Substitutions in an antibody Fv against archaeal elongation factor 1-beta

The target is archaeal elongation factor 1-beta: MAKVGVVYKVYPKQDVDADTLMGKIKSELSPVSISAEDIAFGIKVIKAFFTYDDSEQGSSTMEEKLNGIDGVAQVEVDEESLI

The starting Fv, numbered sequentially along each chain, is: VH: EVQLVESGGGLVQPGGSLRLSCAASGFTFSDYSMNWVRQAPGKGLEWVGEIRNERLKYTTHYAESVKGRFTISRDDSKNSLYLQMNSLKTEDTAVYYCARFHRLVIPSDNTEPPKEPWGQGTTVTVSS VL: DIVMTQTPLSLSVTPGQPASISCKSSQSLLDSLGFTYLNWVLQKPGQSPQRLIYEASNRDSGVPDRFSGSGSGTDFTLKISRVEAEDVGVYYCMQYRDLYTFGQGTKLEIK

Predicted structure:
């Protein structure tokens, strides 16, 4: 079964520290890799890379899990590829 | 075996239109984003555009040189990729390739990504 | 747009001698997750392009070990330790961090 790789962009709510939120995502969901990027002065977005063995169902479920973490304002899929 | 086969090239006058097709086989076409790349006679490779898969909402992106004139589409039920070229210019003369590119690897695992197949190309000539 | 600059644009090499091709990007190709978005592509005479190196330094299966890629950030190098007749063609670097851009190509010929 082929694996699917997905990179999500996770936008913190206003006044949520990106490094704190990144720690929550890391501990709760165990991404393959995760980082914060500056998108404007003082504004960061979190990028998180996950892999799945079951591409469609796993991707939809992870998006829901990410949106459910306290401090998350928005989640979008940045990149998806079979790996 | 994975194959991409382009068709629809030909001779057309400036200002004309042409539609290229790319038939895919040997892989689950709907899982992949697809690309068009062209090569003018005696010149290097130039990316033309992409269309993403369904999960990425079929979004399209184009090189500035073709934006507004070319439209990429796909039909997953037919394993087919298309390039609609309108308002053709002589500088659009090229061999046109369809290609499947991969953007992600697992950095710590050294797992080799899938192959990046290219078609054989179809020739478009835009001249008076 | 990310501009890719290759040097040299042409190489004429005696068989058995090394060759080196440089590729520079106008922006870093290393992202915050650790991906390096650079491939090397070869187009042999009369053939479609084919990937040789992915993520700057990893050889595709079936690519001889005389090919090696190195570099990161904005500066990348493809080396052929001992050029053989079958290595002739045009070599492109390709960035895929922000859409896709090819370098101008480097034509390798046997002297």
């Amino acid at each position: 079964m082929a694996k699917v790789g997905v990179v999500y962009k996770v936008y913190p709510k206003q006044d949520v520290d990106a490094d704190t939120l990144m720690g929550k995502i890391k501990s709760e969901l165990s991404p393959v890799s995760i980082s914060a990027e500056d998108i404007a002065f003082g504004i960061k977005v979190i990028k998180a890379f996950f892999t799945y063995d079951d591409s469609e169902q796993g991707s939809s479920t992870m998006e829901e899990k990410l949106n459910g973490i306290d401090g998350v304002a928005q989640v979008e899929v940045d990149e998806e590829s079979l790996i | 075996e994975v194959q991409l086969v382009e068709s629809g090239g030909g001779l057309v006058q400036p200002g004309g239109s042409l539609r290229l097709s790319c038939a895919a086989s040997g892989f689950t076409f709907s899982d992949y984003s697809m690309n068009w790349v062209r090569q003018a006679p005696g010149k290097g490779l130039e990316w033309v555009g992409e269309i993403r898969n369904e999960r990425l909402k079929y979004t399209t992106h184009y090189a500035e040189s073709v934006k507004g004139r070319f439209t990429i589409s796909r039909d997953d039920s037919k394993n087919s990729l298309y390039l609609q070229m309108n308002s053709l210019k002589t500088e659009d003369t090229a061999v046109y390739y369809c290609a499947r590119f991969h953007r992600l690897v697992i950095p710590s695992d050294n797992t080799e990504p899938p192959k990046e197949p290219w078609g054989q190309g179809t020739t478009v000539t835009v001249s008076s | 747009d990310i501009v890719m600059t290759q040097t040299p644009l042409s190489l004429s090499v005696t068989p058995g001698q090394p060759a080196s091709i440089s590729c520079k990007s106008s922006q870093s190709l290393l992202d915050s997750l650790g991906f390096t978005y650079l491939n090397w592509v070869l187009q042999k005479p009369g053939q479609s392009p084919q990937r040789l190196i992915y993520e700057a330094s990893n050889r595709d299966s079936g690519v001889p070990d005389r090919f090696s890629g190195s570099g990161s950030g904005t500066d990348f190098t493809l080396k052929i330790s001992r050029v053989e007749a079958e290595d002739v063609g045009v070599y492109y670097c390709m960035q895929y961090r922000d859409l896709y851009t090819f370098g101008q190509g480097t034509k390798l010929e046997i002297k």

All structures and binding changes here are a computer model's predictions, not measurements.

Step 1 makes heavy D31K and Y32Q, where both old residues rest against target Leu82. The pair outperforms the start in silico and becomes the template for further substitutions. Both positions keep that contact, while Lys31 reaches target Val4 and Gln32 hydrogen-bonds to target Ser81 and the Leu82 backbone. Either addition could explain the gain.

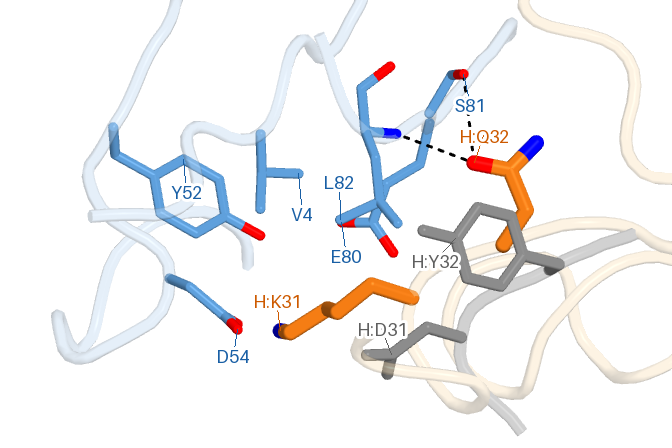
Heavy D31K and Y32Q near target Val4, Ser81 and Leu82, with old side chains gray, new ones orange and target residues blue. These views use one predicted model apiece and draw its polar contacts as dashes; the text follows the consensus of the predictions, so the two can differ.

Step 2 combines heavy L56R with light D31S. The leucine touches target Val77 and Glu79, and the aspartate forms a salt bridge with target Lys47. This variant underperforms in silico. Heavy Arg56 pairs with target Glu80, but the Lys47 bridge disappears, as does the one between heavy Arg52 and target Glu79. The new ion pair probably fails to repay those losses.

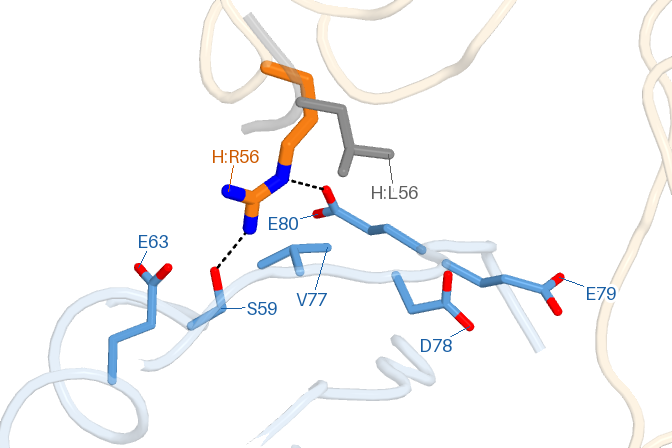
Heavy L56R near target Val77, Glu79 and Glu80.

Step 3 tries heavy Q32Y, at the hydrogen-bonding partner of target Ser81 and Leu82, with light D31E, opposite target Lys47. In silico, it underperforms the template. Tyr32 still touches Leu82 but lacks glutamine's hydrogen bonds. Light Glu31 keeps the salt bridge yet comes close to target Glu37, so charge repulsion may contribute.

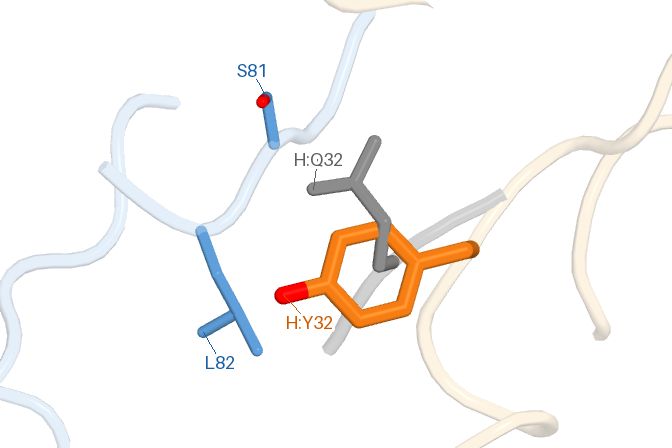
Heavy Q32Y beside target Ser81 and Leu82.

Step 4 introduces heavy F101L and L104F. Phe101 has no lasting target contact, whereas Leu104 lies across target Gly5, Val7, Phe49, Glu79 and Ser81. The computed result is level with the template, which stays. Leu101 remains uninvolved, and Phe104 keeps leucine's partners while adding target Ile83. This patch seems to accept a ring without rewarding it.

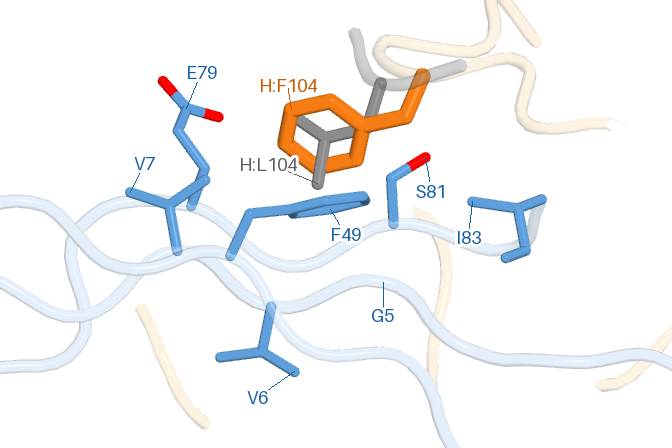
Heavy L104F among target Gly5, Val7, Phe49 and Ile83.

Step 5 makes heavy K31E and H102L. The lysine touches target Val4 and Leu82, and the histidine hydrogen-bonds to the Leu82 backbone. The variant roughly matches the template in silico and is set aside. Glu31 sits near the like-charged target Glu56, Leu102 only grazes the surface, and heavy Gln32 loses its hydrogen bonds. New nonpolar contacts with target Phe49 and Leu82 may compensate.

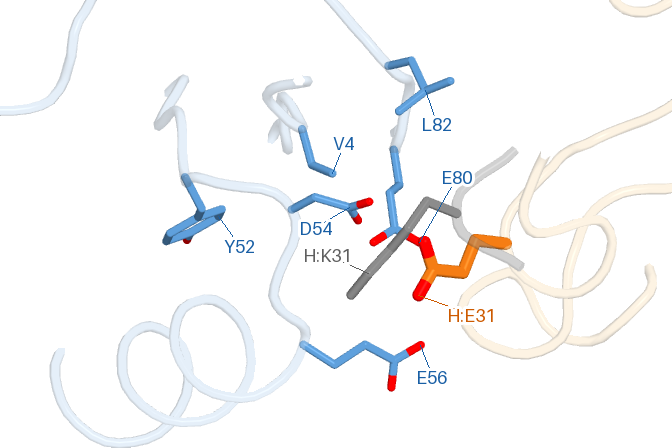
Heavy K31E near target Val4, Glu56 and Leu82.

Step 6 pairs heavy F29L, at a position with no stable target contact, with heavy I106F, where isoleucine meets target Thr51 and Ile83. Predicted binding is about unchanged, and the template stands. Leu29 makes no lasting contact either, and Phe106 lies against target Phe49 and Ile83. Some contacts with target Ser81 and Leu82 lapse elsewhere, suggesting an even trade.

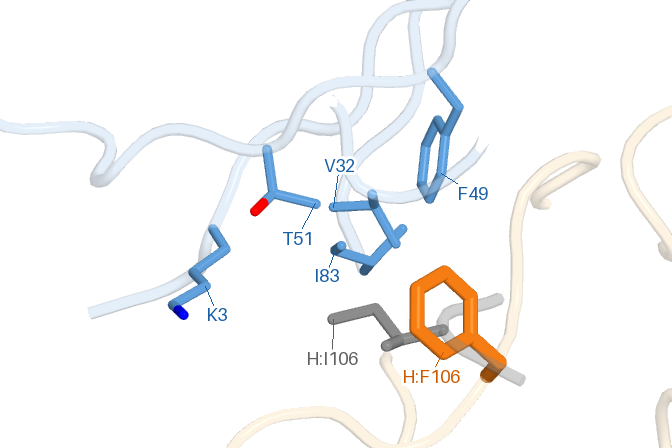
Heavy I106F near target Phe49, Thr51 and Ile83.

Step 7 brings heavy R52F and R55Y. Arg52 forms a salt bridge with target Glu79, while Arg55 hydrogen-bonds to target Ser59 and touches Val77 and Glu80. The pair underperforms by a wide margin in silico. The antibody cannot be placed reliably, so its new contacts are unknown. Removing positive charge opposite an acidic strand is a plausible cause, as is the bulk of the rings.

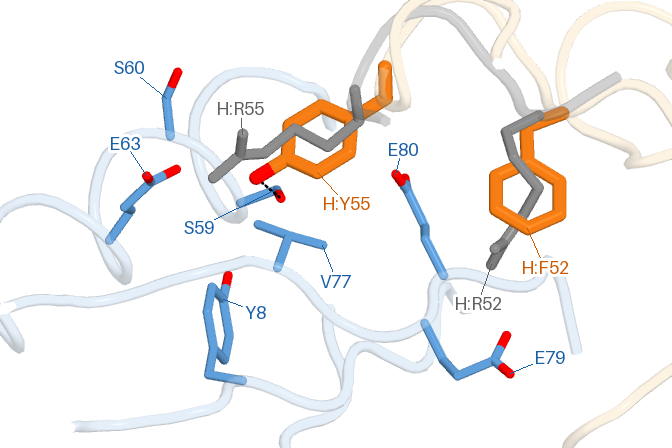
Heavy R52F and R55Y with target Ser59, Val77, Glu79 and Glu80.

Step 8 tests heavy Q32F and P107M, replacing the glutamine bonded to target Ser81 and Leu82 and a proline that skims target Phe49. It underperforms in silico. Phe32 leans on Leu82, and Met107 finds no steady partner. A phenyl ring cannot reproduce the amide's hydrogen bonds, which may matter, as may a lost bond between heavy Asn53 and target Glu80.

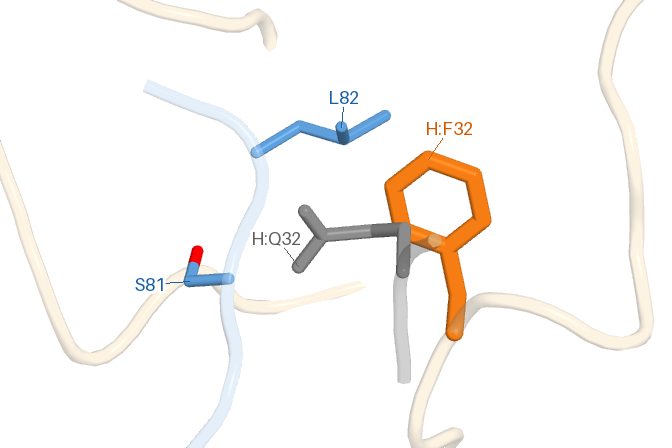
Heavy Q32F beside target Ser81 and Leu82.

Step 9 combines heavy K31D, next to target Val4 and Leu82, with heavy L104I, on the patch around target Gly5, Val7 and Phe49. The result underperforms the template in silico. Asp31 disengages, heavy Gln32 loses its hydrogen bonds, and Ile104 retains only target Phe49 and Glu79. Branching nearer the backbone may keep isoleucine from covering the surface leucine reaches.

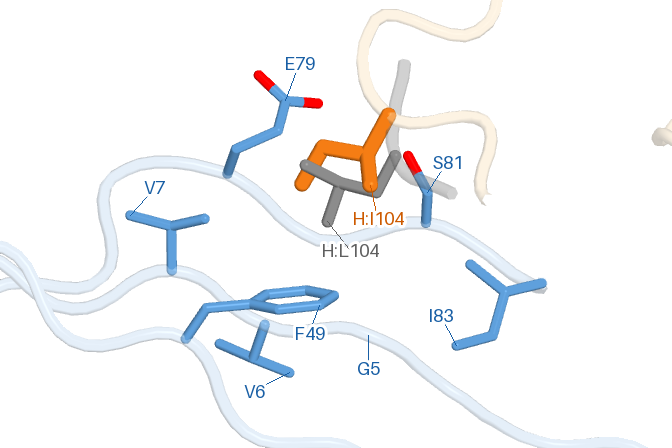
Heavy L104I among target Gly5, Val7, Phe49 and Glu79.

Step 10 makes heavy Q32Y and L56N, changing the partners of target Ser81 and Leu82 and of target Val77 and Glu79, respectively. In silico, the combination underperforms. Tyr32 again offers contact without hydrogen bonds. Asn56 bonds to target Glu80 but gives up leucine's packing, and the bridge from heavy Arg52 to Glu79 breaks. Either substitution could be responsible.

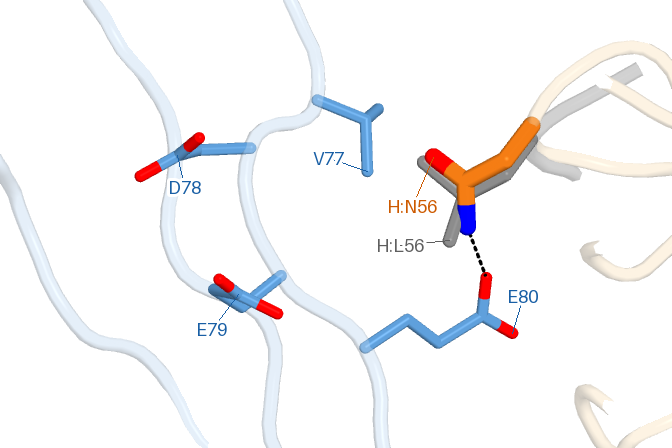
Heavy L56N near target Val77, Glu79 and Glu80.

Step 11 joins heavy R55T with H102L. The arginine contacts target Ser59, Val77 and Glu80, and the histidine bonds to the backbone of target Leu82. This design outperforms the template in silico and replaces it. Thr55 stays against Val77 and hydrogen-bonds to Glu80, while Leu102 rests on Leu82. New hydrogen bonds also link heavy Lys31 to target Tyr52 and the heavy Arg103 backbone to target Ser81. A short hydroxyl side chain may suit this strand better, though its effect is not isolated.

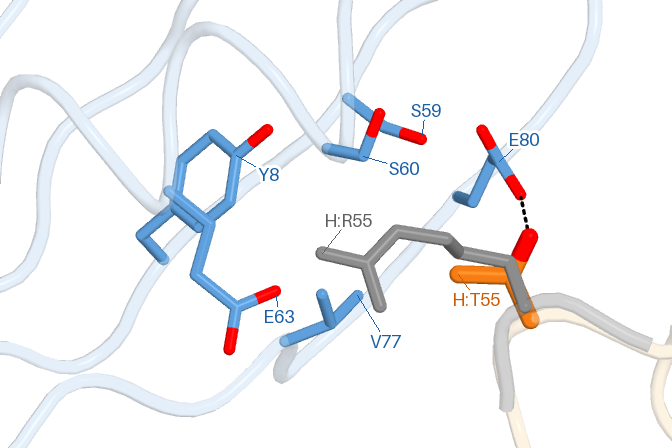
Heavy R55T near target Ser59, Val77 and Glu80.

Step 12 tries heavy L56N with light L33F. The heavy leucine touches target Val77 and Glu79, the light one target Val7, Ser33, Ile34 and Lys47. The variant underperforms the new template in silico. Phe33 spreads onto target Ser35, Ala48 and Phe49, but Asn56 hardly reaches the surface, and backbone hydrogen bonds to target Ser35 and Ser81 vanish. Those losses apparently outweigh the wider footprint.

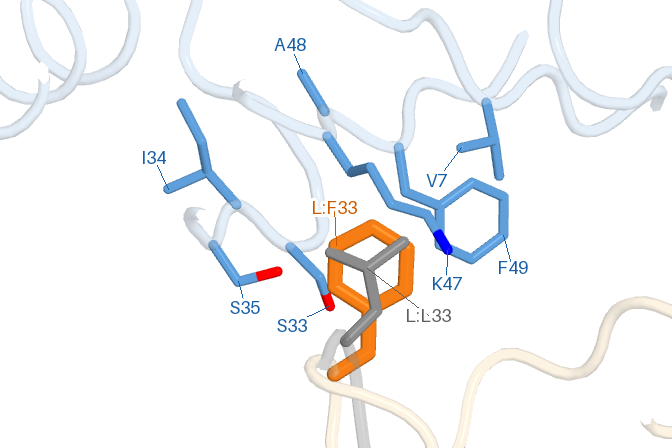
Light L33F among target Val7, Ile34, Lys47 and Phe49.

Step 13 introduces heavy L56F, facing target Val77 and Glu79, and heavy R103K, where arginine pairs with Glu79 and makes a backbone hydrogen bond to target Ser81. The pair outperforms in silico and becomes the template. Phe56 extends along target Val77 through Glu80, and Lys103 preserves arginine's interactions. Heavy Lys31 trades its earlier contacts for a salt bridge with target Asp54. Broader coverage by the ring is a likely contributor, but the substitutions cannot be separated.

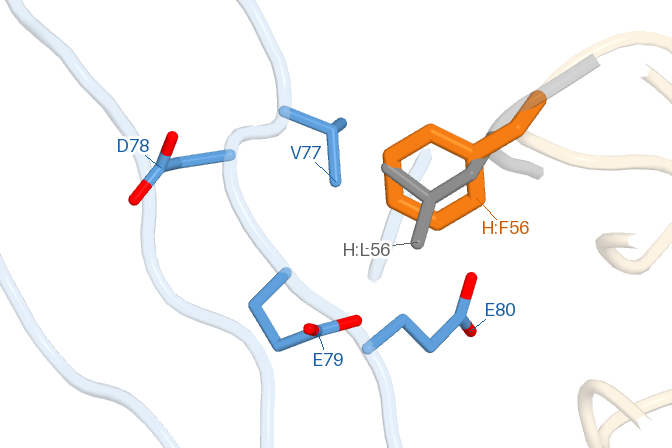
Heavy L56F beside target Val77, Asp78, Glu79 and Glu80.

Step 14 makes heavy K103N and light S32R. The lysine pairs with target Glu79, and the serine hydrogen-bonds to target Ser35 and Glu37. The design underperforms severely in silico. No trustworthy bound arrangement emerges, so explanations are tentative: asparagine cannot form the salt bridge, and arginine may be too large for serine's place.

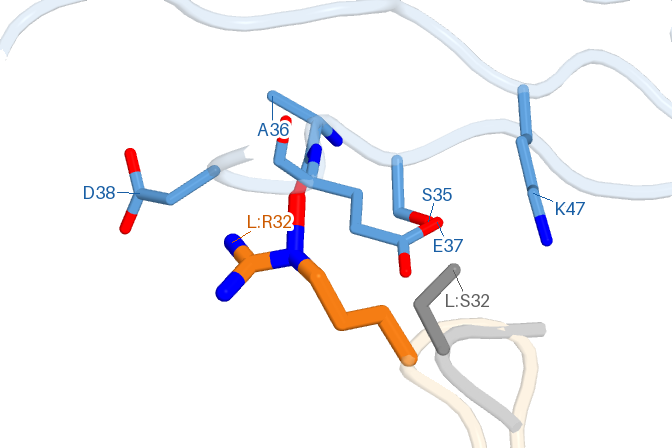
Light S32R with target Ser35, Glu37 and Lys47.

Step 15 combines heavy L104H, where leucine covers target Gly5, Val6, Val7, Phe49 and Glu79, with light S32F, at the serine bonded to target Ser35 and Glu37. It underperforms in silico. His104 holds only Phe49 and Glu79, perhaps being too polar for the rest of the patch. Light Phe32 has a backbone bond to Ser35 and touches Glu37 but no longer hydrogen-bonds to it.

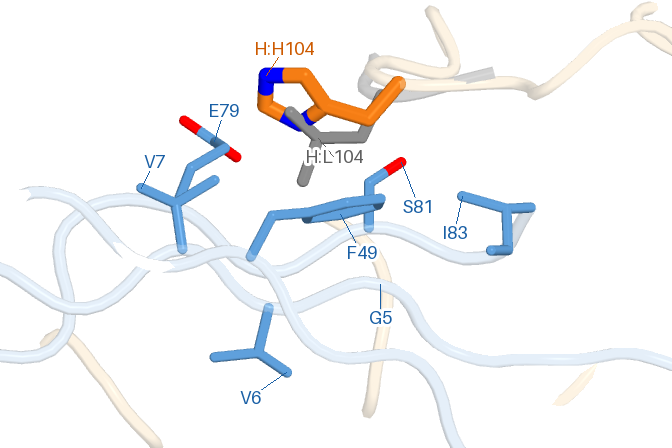
Heavy L104H among target Gly5, Val6, Val7 and Phe49.

The best design is the template from step 13, which far outperforms the start in silico and carries heavy D31K, Y32Q, R55T, L56F, H102L and R103K: VH: EVQLVESGGGLVQPGGSLRLSCAASGFTFSKQSMNWVRQAPGKGLEWVGEIRNETFKYTTHYAESVKGRFTISRDDSKNSLYLQMNSLKTEDTAVYYCARFLKLVIPSDNTEPPKEPWGQGTTVTVSS VL: DIVMTQTPLSLSVTPGQPASISCKSSQSLLDSLGFTYLNWVLQKPGQSPQRLIYEASNRDSGVPDRFSGSGSGTDFTLKISRVEAEDVGVYYCMQYRDLYTFGQGTKLEIK

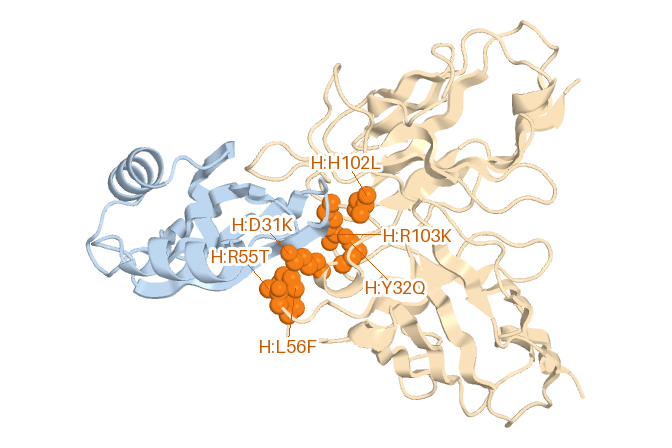
The final complex, with the target pale blue, the binder pale orange and side chains that differ from the start as orange spheres.

Because the substitutions come in pairs, preferences at single positions are inferences. Along the target's acidic strand from Val77 to Glu80, the predictions favor positive charges at heavy 52 and 103 facing Glu79, a small hydrogen-bonding residue at heavy 55 and a hydrophobic one, preferably phenylalanine, at heavy 56. Around target Leu82 they favor glutamine at heavy 32 and accept leucine at heavy 102, with heavy Lys31 reaching target Asp54. The nonpolar patch around target Val7 and Phe49 suits leucine or phenylalanine at heavy 104, while a small polar serine at light 32 suits target Ser35 and Glu37.

The predictions argue against aromatics at position 32 of either chain, asparagine or arginine at heavy 56, isoleucine or histidine at heavy 104, and serine or glutamate in place of light Asp31. The largest predicted losses in binding come in variants that replace a positively charged partner of target Glu79 with a neutral residue.